A nanobody against a RelE/ParE family toxin

Let's begin with a tryptophan. It sits on a helical face of our target, a type II toxin-antitoxin system RelE/ParE family toxin from Caulobacterales, and it is the only aromatic residue in the site. The rest is alanines, a glycine, aliphatic side chains, arginines and glutamates, with a short stretch of strand alongside.

Here is the target, which may be one domain of the full protein: MKVRISAPAAAELAAAVAYLWAENPTAARAVGAAIERAIESLTDFPHRGRSGQFPGTRELPVRNAPYVVIYAVRDEDVLVLRIRHTSRDPSP

And here is our starting nanobody, 116 residues long: EVQLQASGGGLVQAGGSLRLSCAASRSIWLMLSMGWYRQAPGKQRELVASINIFGRTNYPDSVKGRFAISRDNAENTVYLQMNSLKPEDTAVYYCNTLTFEGRSFWGQGTQVTVSS

Folding the sequences together gives this model.
């Protein structure tokens, strides 16, 4: 199943990597790789995430990084909607 | 494993323009960087354009101002716009990606020939 990345999610991935890059490029690459692997797994296993906060969404915690992939399974593809840090900050 | 398909090469007169395309088998937004390289007969492969995940581009002086790299998330494709082409731009052009894990993947080349 094809996986598509929304503009907000793409921006969030870039921001997560950029934030870590200033302090530790090795850690930034590791987080980027972990998120990439989680998203690419949805090609073969689109339902592996748990039911999301909103109807029609699912959540996949990223292994070895403090991020969650929020996505929707559609008829022909998977759409990654958001990539959120698992911190206590609840917005948006 | 990332598969890359380069296209858009051909024969063009000096001063002309071409746009190369590189379609990726995975989302280009999941790559640390993507780039274009070229190799003329008897020469080493050289970078002509790159764009990283942050949107920052890089060009060698030989093509700066004439070539522009861009990407399109909807088409999962990276482009190289080549303007003001010169005979010395004649080469096989290759697209390349670098993953976050540090692995590099290459497309098959597309021939660009610039006649005088």
């Amino acid at each position: 199943m094809k996986v598509r990345i929304s503009a907000p999610a793409a921006a969030e991935l870039a921001a997560a990597v950029a934030y870590l890059w200033a302090e530790n490029p090795t850690a930034a690459r590791a987080v980027g790789a972990a998120i990439e692997r989680a998203i690419e797994s949805l090609t073969d296993f689109p339902h592996r995430g748990r039911s999301g906060q909103f109807p029609g969404t699912r959540e996949l915690p990223v292994r070895n990084a403090p991020y969650v992939v929020i996505y929707a399974v559609r008829d022909e593809d998977v759409l990654v909607l958001r990539i959120r840090h698992t911190s206590r900050d609840p917005s948006p | 494993e990332v598969q890359l398909q380069a296209s858009g090469g051909g024969l063009v007169q000096a001063g002309g323009s071409l746009r190369l395309s590189c379609a990726a088998s995975r989302s280009i937004w999941l790559m640390l960087s993507m780039g274009w390289y070229r190799q003329a007969p008897g020469k080493q492969r050289e970078l002509v354009a790159s764009i990283n995940i942050f949107g920052r581009t890089n060009y060698p002086d030989s093509v700066k101002g004439r070539f522009a790299i861009s990407r399109d998330n909807a088409e999962n494709t990276v482009y190289l716009q080549m303007n003001s082409l010169k005979p010395e731009d004649t080469a096989v052009y290759y697209c390349n990606t670098l993953t976050f894990e540090g692995r590099s993947f290459w497309g098959q080349g597309t021939q660009v020939t610039v006649s005088s």

Numbering runs sequentially along each chain, with no antibody scheme. Every structure and binding effect here is a computed best guess, and none is measured.

That tryptophan is the target's Trp21. At the start, the binder's Leu32 in CDR1 and Phe54 in CDR2 lie against it, while CDR3 reaches the target's Gly32, Ala33 and Arg37. Each trial modifies the best design so far, which I'll call the baseline.

We start in CDR1 with R26V+L30N, a pair of substitutions predicted to reduce affinity sharply. In the baseline, the binder's Arg26 forms a salt bridge with the target's Glu36 and touches Glu40, while its Leu30 rests against the target's Glu36 and Ile39. The variant cannot be placed reliably on the target. Removing a charge and making a hydrophobic contact polar could both hurt, and we cannot separate the two.

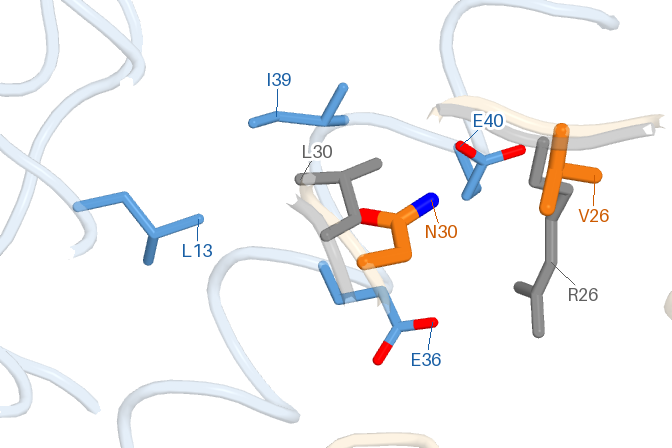
R26V+L30N laid onto the earlier design's pose, with old side chains in gray, new ones in orange, and the target's Leu13, Glu36, Ile39 and Glu40 in blue. The close-ups each come from a single predicted structure, whose polar contacts are dashed; the text follows the consensus of the predictions, so the two can differ.

In terms of predicted binding, F54M is an improvement over the baseline. In CDR2, Phe54 covers the target's Val17, Ala18 and Trp21. Methionine keeps Ala18 and Trp21, and the neighboring binder residue Ile53 picks up Val17. The binder's Leu30 also shifts from the target's Glu36 to Ile5. A flexible, nonpolar chain may fit this surface more comfortably than a rigid ring. We carry F54M forward.

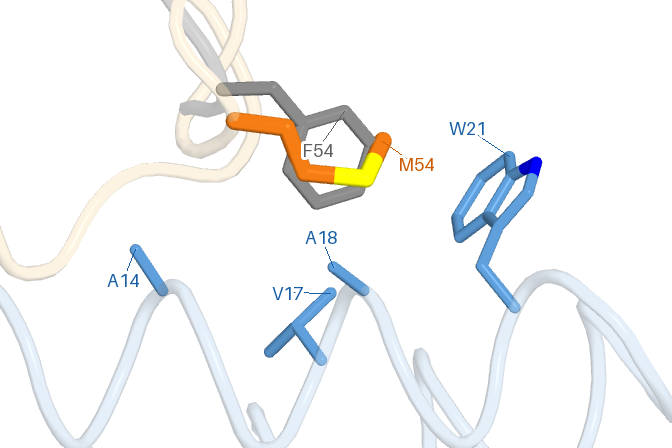
F54M beside the target's Ala14, Val17, Ala18 and Trp21.

Here's the takeaway for L32I: modelled binding deteriorates badly. The binder's Leu32 touches the target's Trp21 and Arg29, and isoleucine keeps only Arg29. The two side chains are isomers, but isoleucine branches closer to the backbone, which may leave it the wrong shape to meet the tryptophan. A new backbone hydrogen bond between the binder's Phe100 and the target's Glu36 does not compensate.

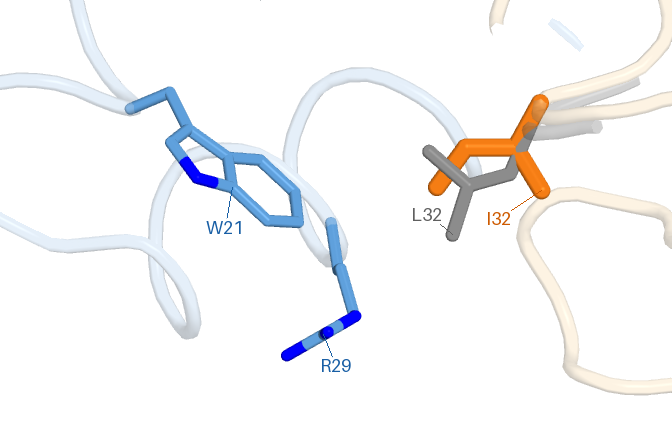
L32I with the target's Trp21 and Arg29.

In silico, I53F should lower affinity considerably. The binder's Ile53 sits against the target's Ala14 and Val17. Phenylalanine keeps both and adds Ala18, while the binder's Leu32 loses the target's Arg29. So touching more of the target need not help. Alanines leave the helix backbone close to the surface, and a ring here may hold the loop at an awkward distance.

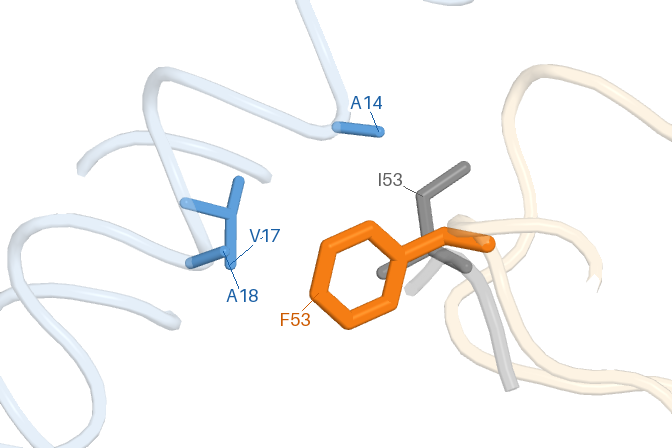
I53F against the target's Ala14, Val17 and Ala18.

The R26W+L30F substitutions are expected to reduce affinity greatly. In the current baseline, the binder's Arg26 makes salt bridges with the target's Glu36 and Glu40; tryptophan merely leans on Glu40. Phenylalanine at binder position 30 keeps the target's Ile39 and trades Ile5 for Glu36, leaving Ile5 to the binder's Trp29. The lost charge pairing is a plausible cause, though the extra bulk at either position could contribute.

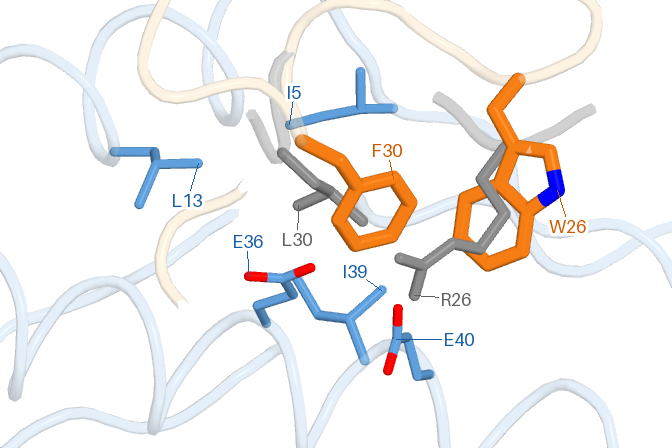
R26W+L30F among the target's Ile5, Leu13, Glu36, Ile39 and Glu40.

As far as computed binding goes, L98E is a step forward from the baseline. Leu98 in CDR3 has no lasting contact with the target, whereas glutamate forms a salt bridge with the target's Arg29. That new pairing probably accounts for the gain, although CDR1 rearranges too. The binder's Trp29 moves from the target's Ala10 to Val3, Arg4 and Ile5, and the binder's Leu30 and Leu32 let go of the target's Ile5 and Arg29, respectively. L98E joins F54M in the baseline.

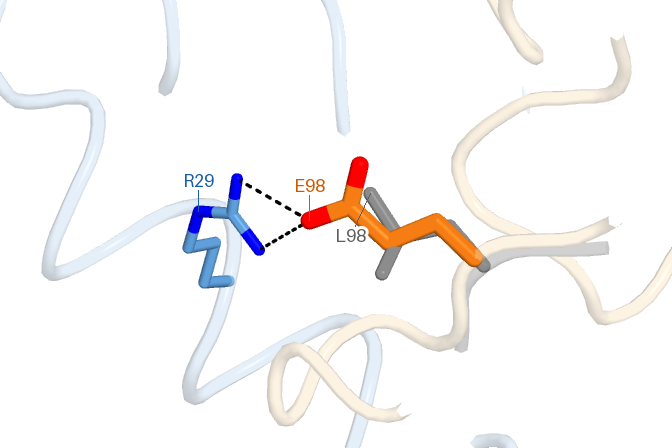
L98E and the target's Arg29.

The takeaway for T99D, one position along, is that predicted binding deteriorates. The binder's Thr99 only grazes the target's Arg29 and Glu36. Aspartate puts a negative charge close to Glu36, and repulsion is the natural reading. In CDR1, Trp29 loses the target's Arg4 and Leu30 swaps the target's Ile39 for Leu13. Notice that adjacent loop positions can face opposite charges. We keep threonine.

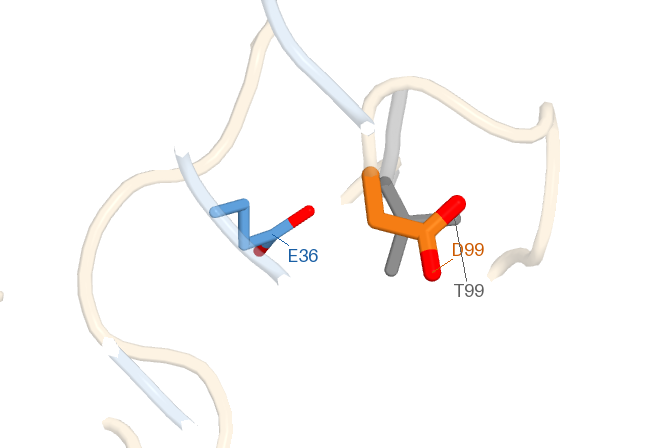
T99D near the target's Glu36.

In silico, R26Y should lower affinity a great deal. The binder's Arg26 now pairs with the target's Glu40. Tyrosine gives up that salt bridge and lies against the target's Lys2 instead. The binder's Trp29 also loses the target's Ile39, although its Leu32 regains the target's Arg29. With position 26 changed alone, we have more direct evidence that an uncharged ring is a poor stand-in for this arginine.

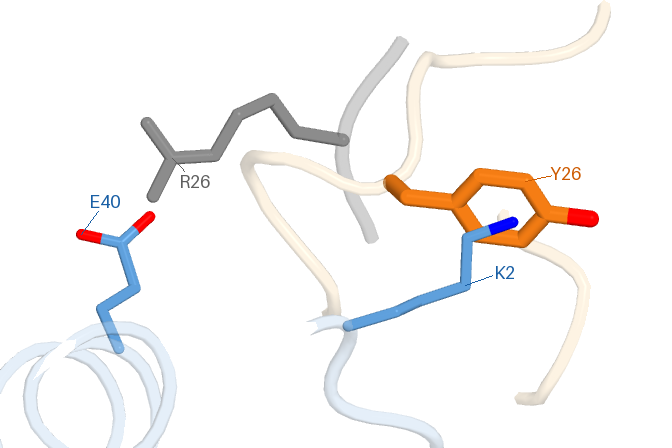
R26Y with the target's Lys2 and Glu40.

The R26G substitution reduces predicted affinity. Glycine has no side chain to offer the target's Glu40 and makes no stable contact. Elsewhere, the binder's Leu30 loses the target's Glu36 and Ile39, and its Met54 loses Val17, which it reaches in this baseline; its Phe100 gains Glu36. The drop is smaller than with tyrosine, which suggests that misplaced bulk adds to the cost of the missing charge.

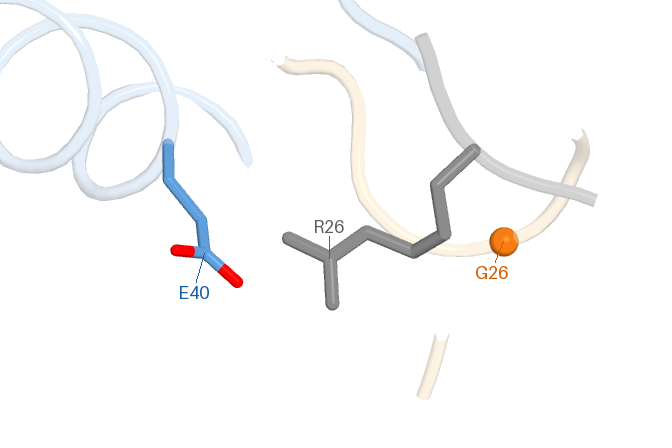
R26G and the target's Glu40.

For modelled binding, M54V+F100S is a long step backward from the baseline. The binder's Met54 spans the target's Val17, Ala18 and Trp21. Its Phe100 covers the target's Val17, Arg29, Gly32 and Ala33, with a backbone hydrogen bond to Arg29. With both shortened, no dependable binding arrangement emerges. Glycine and alanine leave room on a helix that a ring can fill and serine presumably cannot, but either substitution could be responsible.

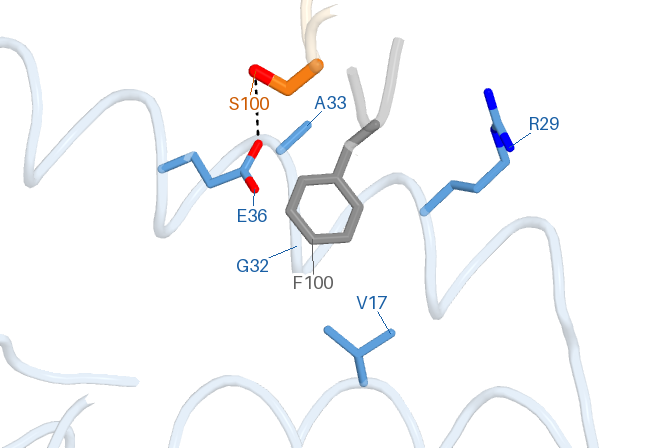
F100S with the target's Val17, Arg29, Gly32, Ala33 and Glu36.

Here's the takeaway for L32W+I53Y: computed binding deteriorates severely. Tryptophan at binder position 32 keeps the target's Trp21 and adds Arg29. Tyrosine at position 53 keeps the target's Ala14 and Val17 but loses Leu13, which isoleucine reaches in this baseline. The binder's Trp29 leaves the target's Val3, Arg4 and Ile39 for Ala10, and its Thr99 gains a backbone hydrogen bond with the target's Arg29. The added bulk may be pushing the nanobody out of position, though we cannot say which ring matters more.

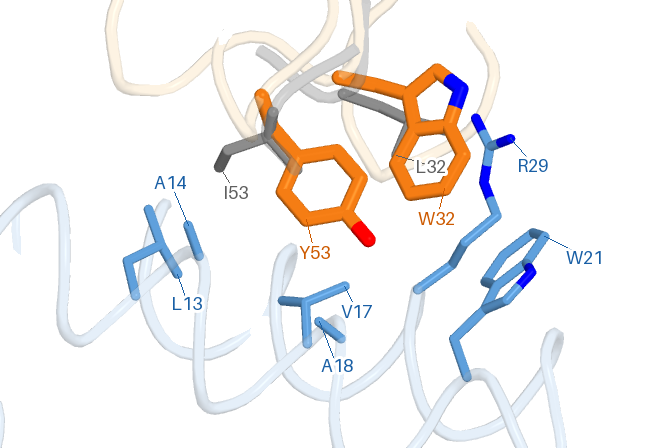
L32W+I53Y facing the target's Leu13, Ala14, Val17, Ala18, Trp21 and Arg29.

In silico, I53W should lower affinity substantially. Tryptophan retains the target's Ala14 and Val17 and extends to Ala18 and Trp21, but gives up Leu13. Again the binder's Trp29 moves to the target's Ala10 and away from Val3, Arg4 and Ile39. Every design with an aromatic residue at position 53 has fared much worse, so I infer that this spot suits a compact aliphatic side chain.

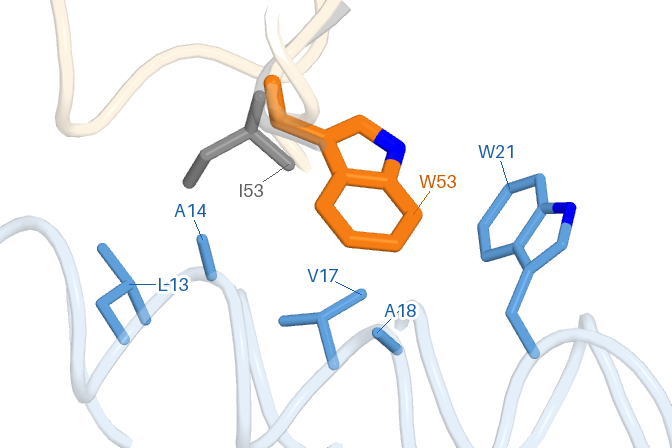
I53W along the target's Leu13, Ala14, Val17, Ala18 and Trp21.

The R26M substitution is predicted to reduce affinity. Methionine is long and flexible like arginine, and it still touches the target's Glu40, but it cannot form the salt bridge. The binder's Met54 also loses the target's Val17. This is our closest comparison of shape against charge, and together with the other replacements it suggests that the positive charge itself matters.

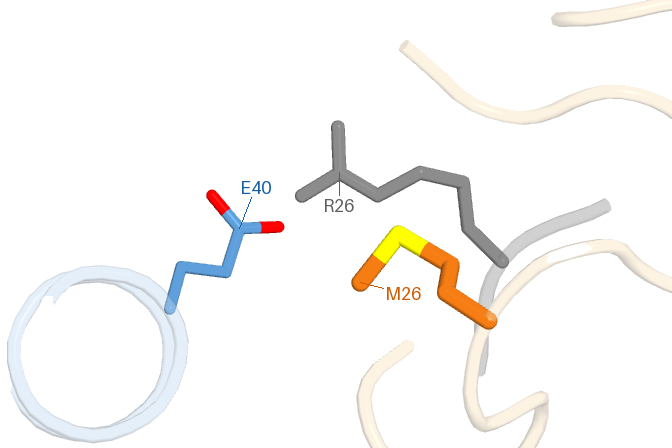
R26M beside the target's Glu40.

In terms of expected binding, L32A+F100E falls far behind the baseline. Alanine removes most of the binder side chain that meets the target's Trp21. Glutamate replaces the ring over the target's Val17, Gly32 and Ala33 with a negative charge, not far from Glu36. The prediction settles on no trustworthy complex, so we have no new contacts to read, and the blame may be shared.

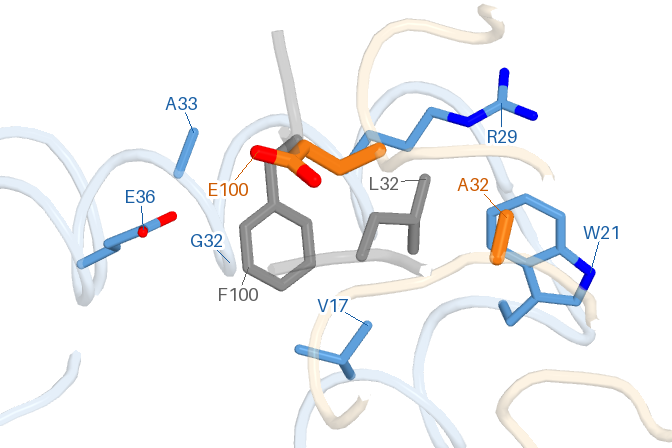
L32A+F100E with the target's Val17, Trp21, Arg29, Gly32, Ala33 and Glu36.

For S27D, the takeaway is that modelled binding deteriorates. Ser27 in CDR1 makes a hydrogen bond to the backbone of the target's Val3, on the strand. Aspartate only brushes Val3 and Arg4, forming no salt bridge with that arginine, and the binder's Trp29 loses both residues. Serine's small hydroxyl side chain seems better suited to this strand edge than a carboxylate.

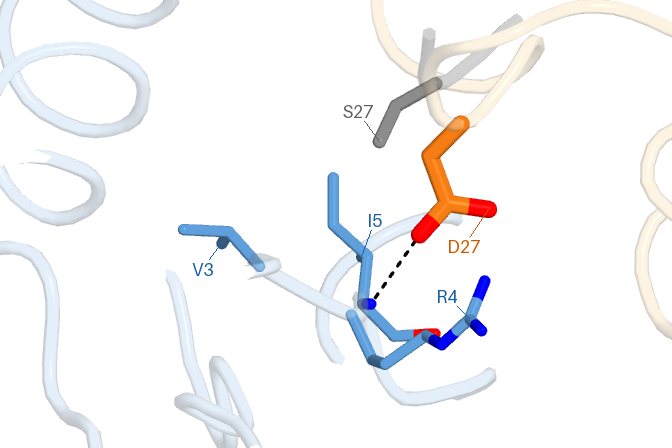
S27D next to the target's Val3, Arg4 and Ile5.

In silico, W29A+E101R should raise affinity. In CDR3, Glu101 touches the target's Ala33 and pairs with Arg37. Arginine keeps Ala33, forms salt bridges with the target's Glu36 and Glu40, and adds a backbone hydrogen bond with Glu36, at the price of sitting near the like-charged Arg37. In CDR1, Trp29 covers the target's Val3, Arg4, Ile5 and Ile39, and alanine retains only Ile5.

Around them, the binder's Leu30 moves from the target's Glu36 to Ile5, and the backbone hydrogen bond of its Phe100 switches from the target's Arg29 to Glu36. The new charge pairing may help, and so may relief of crowding in CDR1; the trial does not isolate either. Both substitutions enter the baseline.

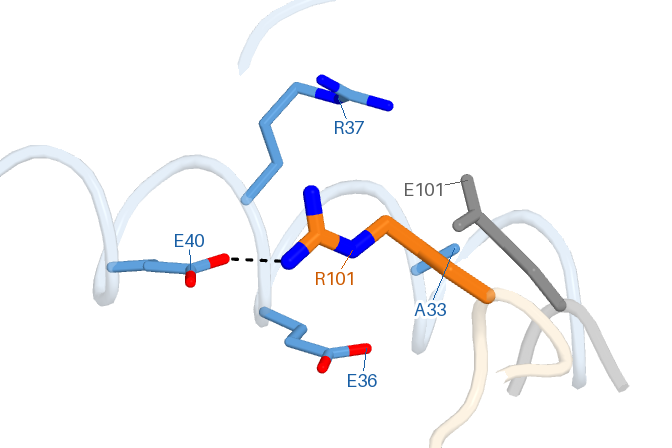
E101R among the target's Ala33, Glu36, Arg37 and Glu40.

The S27G substitution reduces predicted affinity. In this baseline, the binder's Ser27 has only glancing contact with the target's Val3 and Ile5, and glycine has no persistent contact at all. So small a change hardly explains the outcome, although glycine may also loosen the loop. Serine stays.

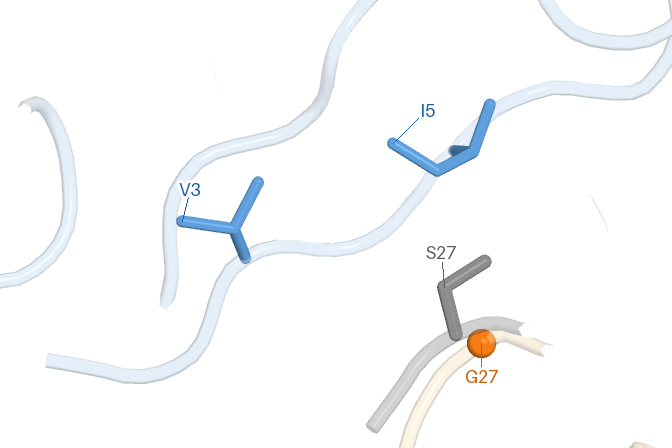
S27G near the target's Val3 and Ile5.

Our best design therefore carries W29A+F54M+L98E+E101R. It is predicted to bind far better than the starting nanobody, and its interface is modelled with confidence.

Here is its sequence: EVQLQASGGGLVQAGGSLRLSCAASRSIALMLSMGWYRQAPGKQRELVASINIMGRTNYPDSVKGRFAISRDNAENTVYLQMNSLKPEDTAVYYCNTETFRGRSFWGQGTQVTVSS

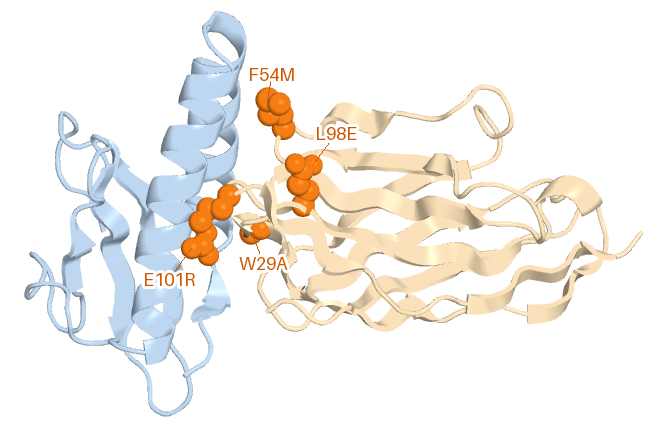
The final complex, with the target in pale blue, the binder in pale orange, and the side chains that differ from the start as orange spheres.

So what does this target want? The predictions favor a closely fitted hydrophobic center. The binder's Leu32 meets the target's Trp21, its compact Ile53 lies on Leu13, Ala14 and Val17, and its flexible Met54 covers Val17, Ala18 and Trp21. The binder's Phe100 fills the space over the target's Val17, Gly32 and Ala33, and its Leu30 reaches Ile5 and Ile39. Leu30 and Phe100 are replaced only in combinations, so their individual importance is less certain.

Around that center, the predictions favor arginine at binder position 26, facing the target's Glu40, and serine at 27, by the strand. They also favor arginine at 101, facing the target's Glu36 and Glu40, together with alanine at 29. Glutamate at binder position 98 helps when introduced, though its salt bridge with the target's Arg29 is not among the final model's contacts.

They argue against aromatic rings at binder position 53, isoleucine at 32, an uncharged residue at 26, aspartate or glycine at 27, and a negative charge at 99, beside the target's Glu36. On this surface, fit and well-placed charge appear to count for more than side-chain size.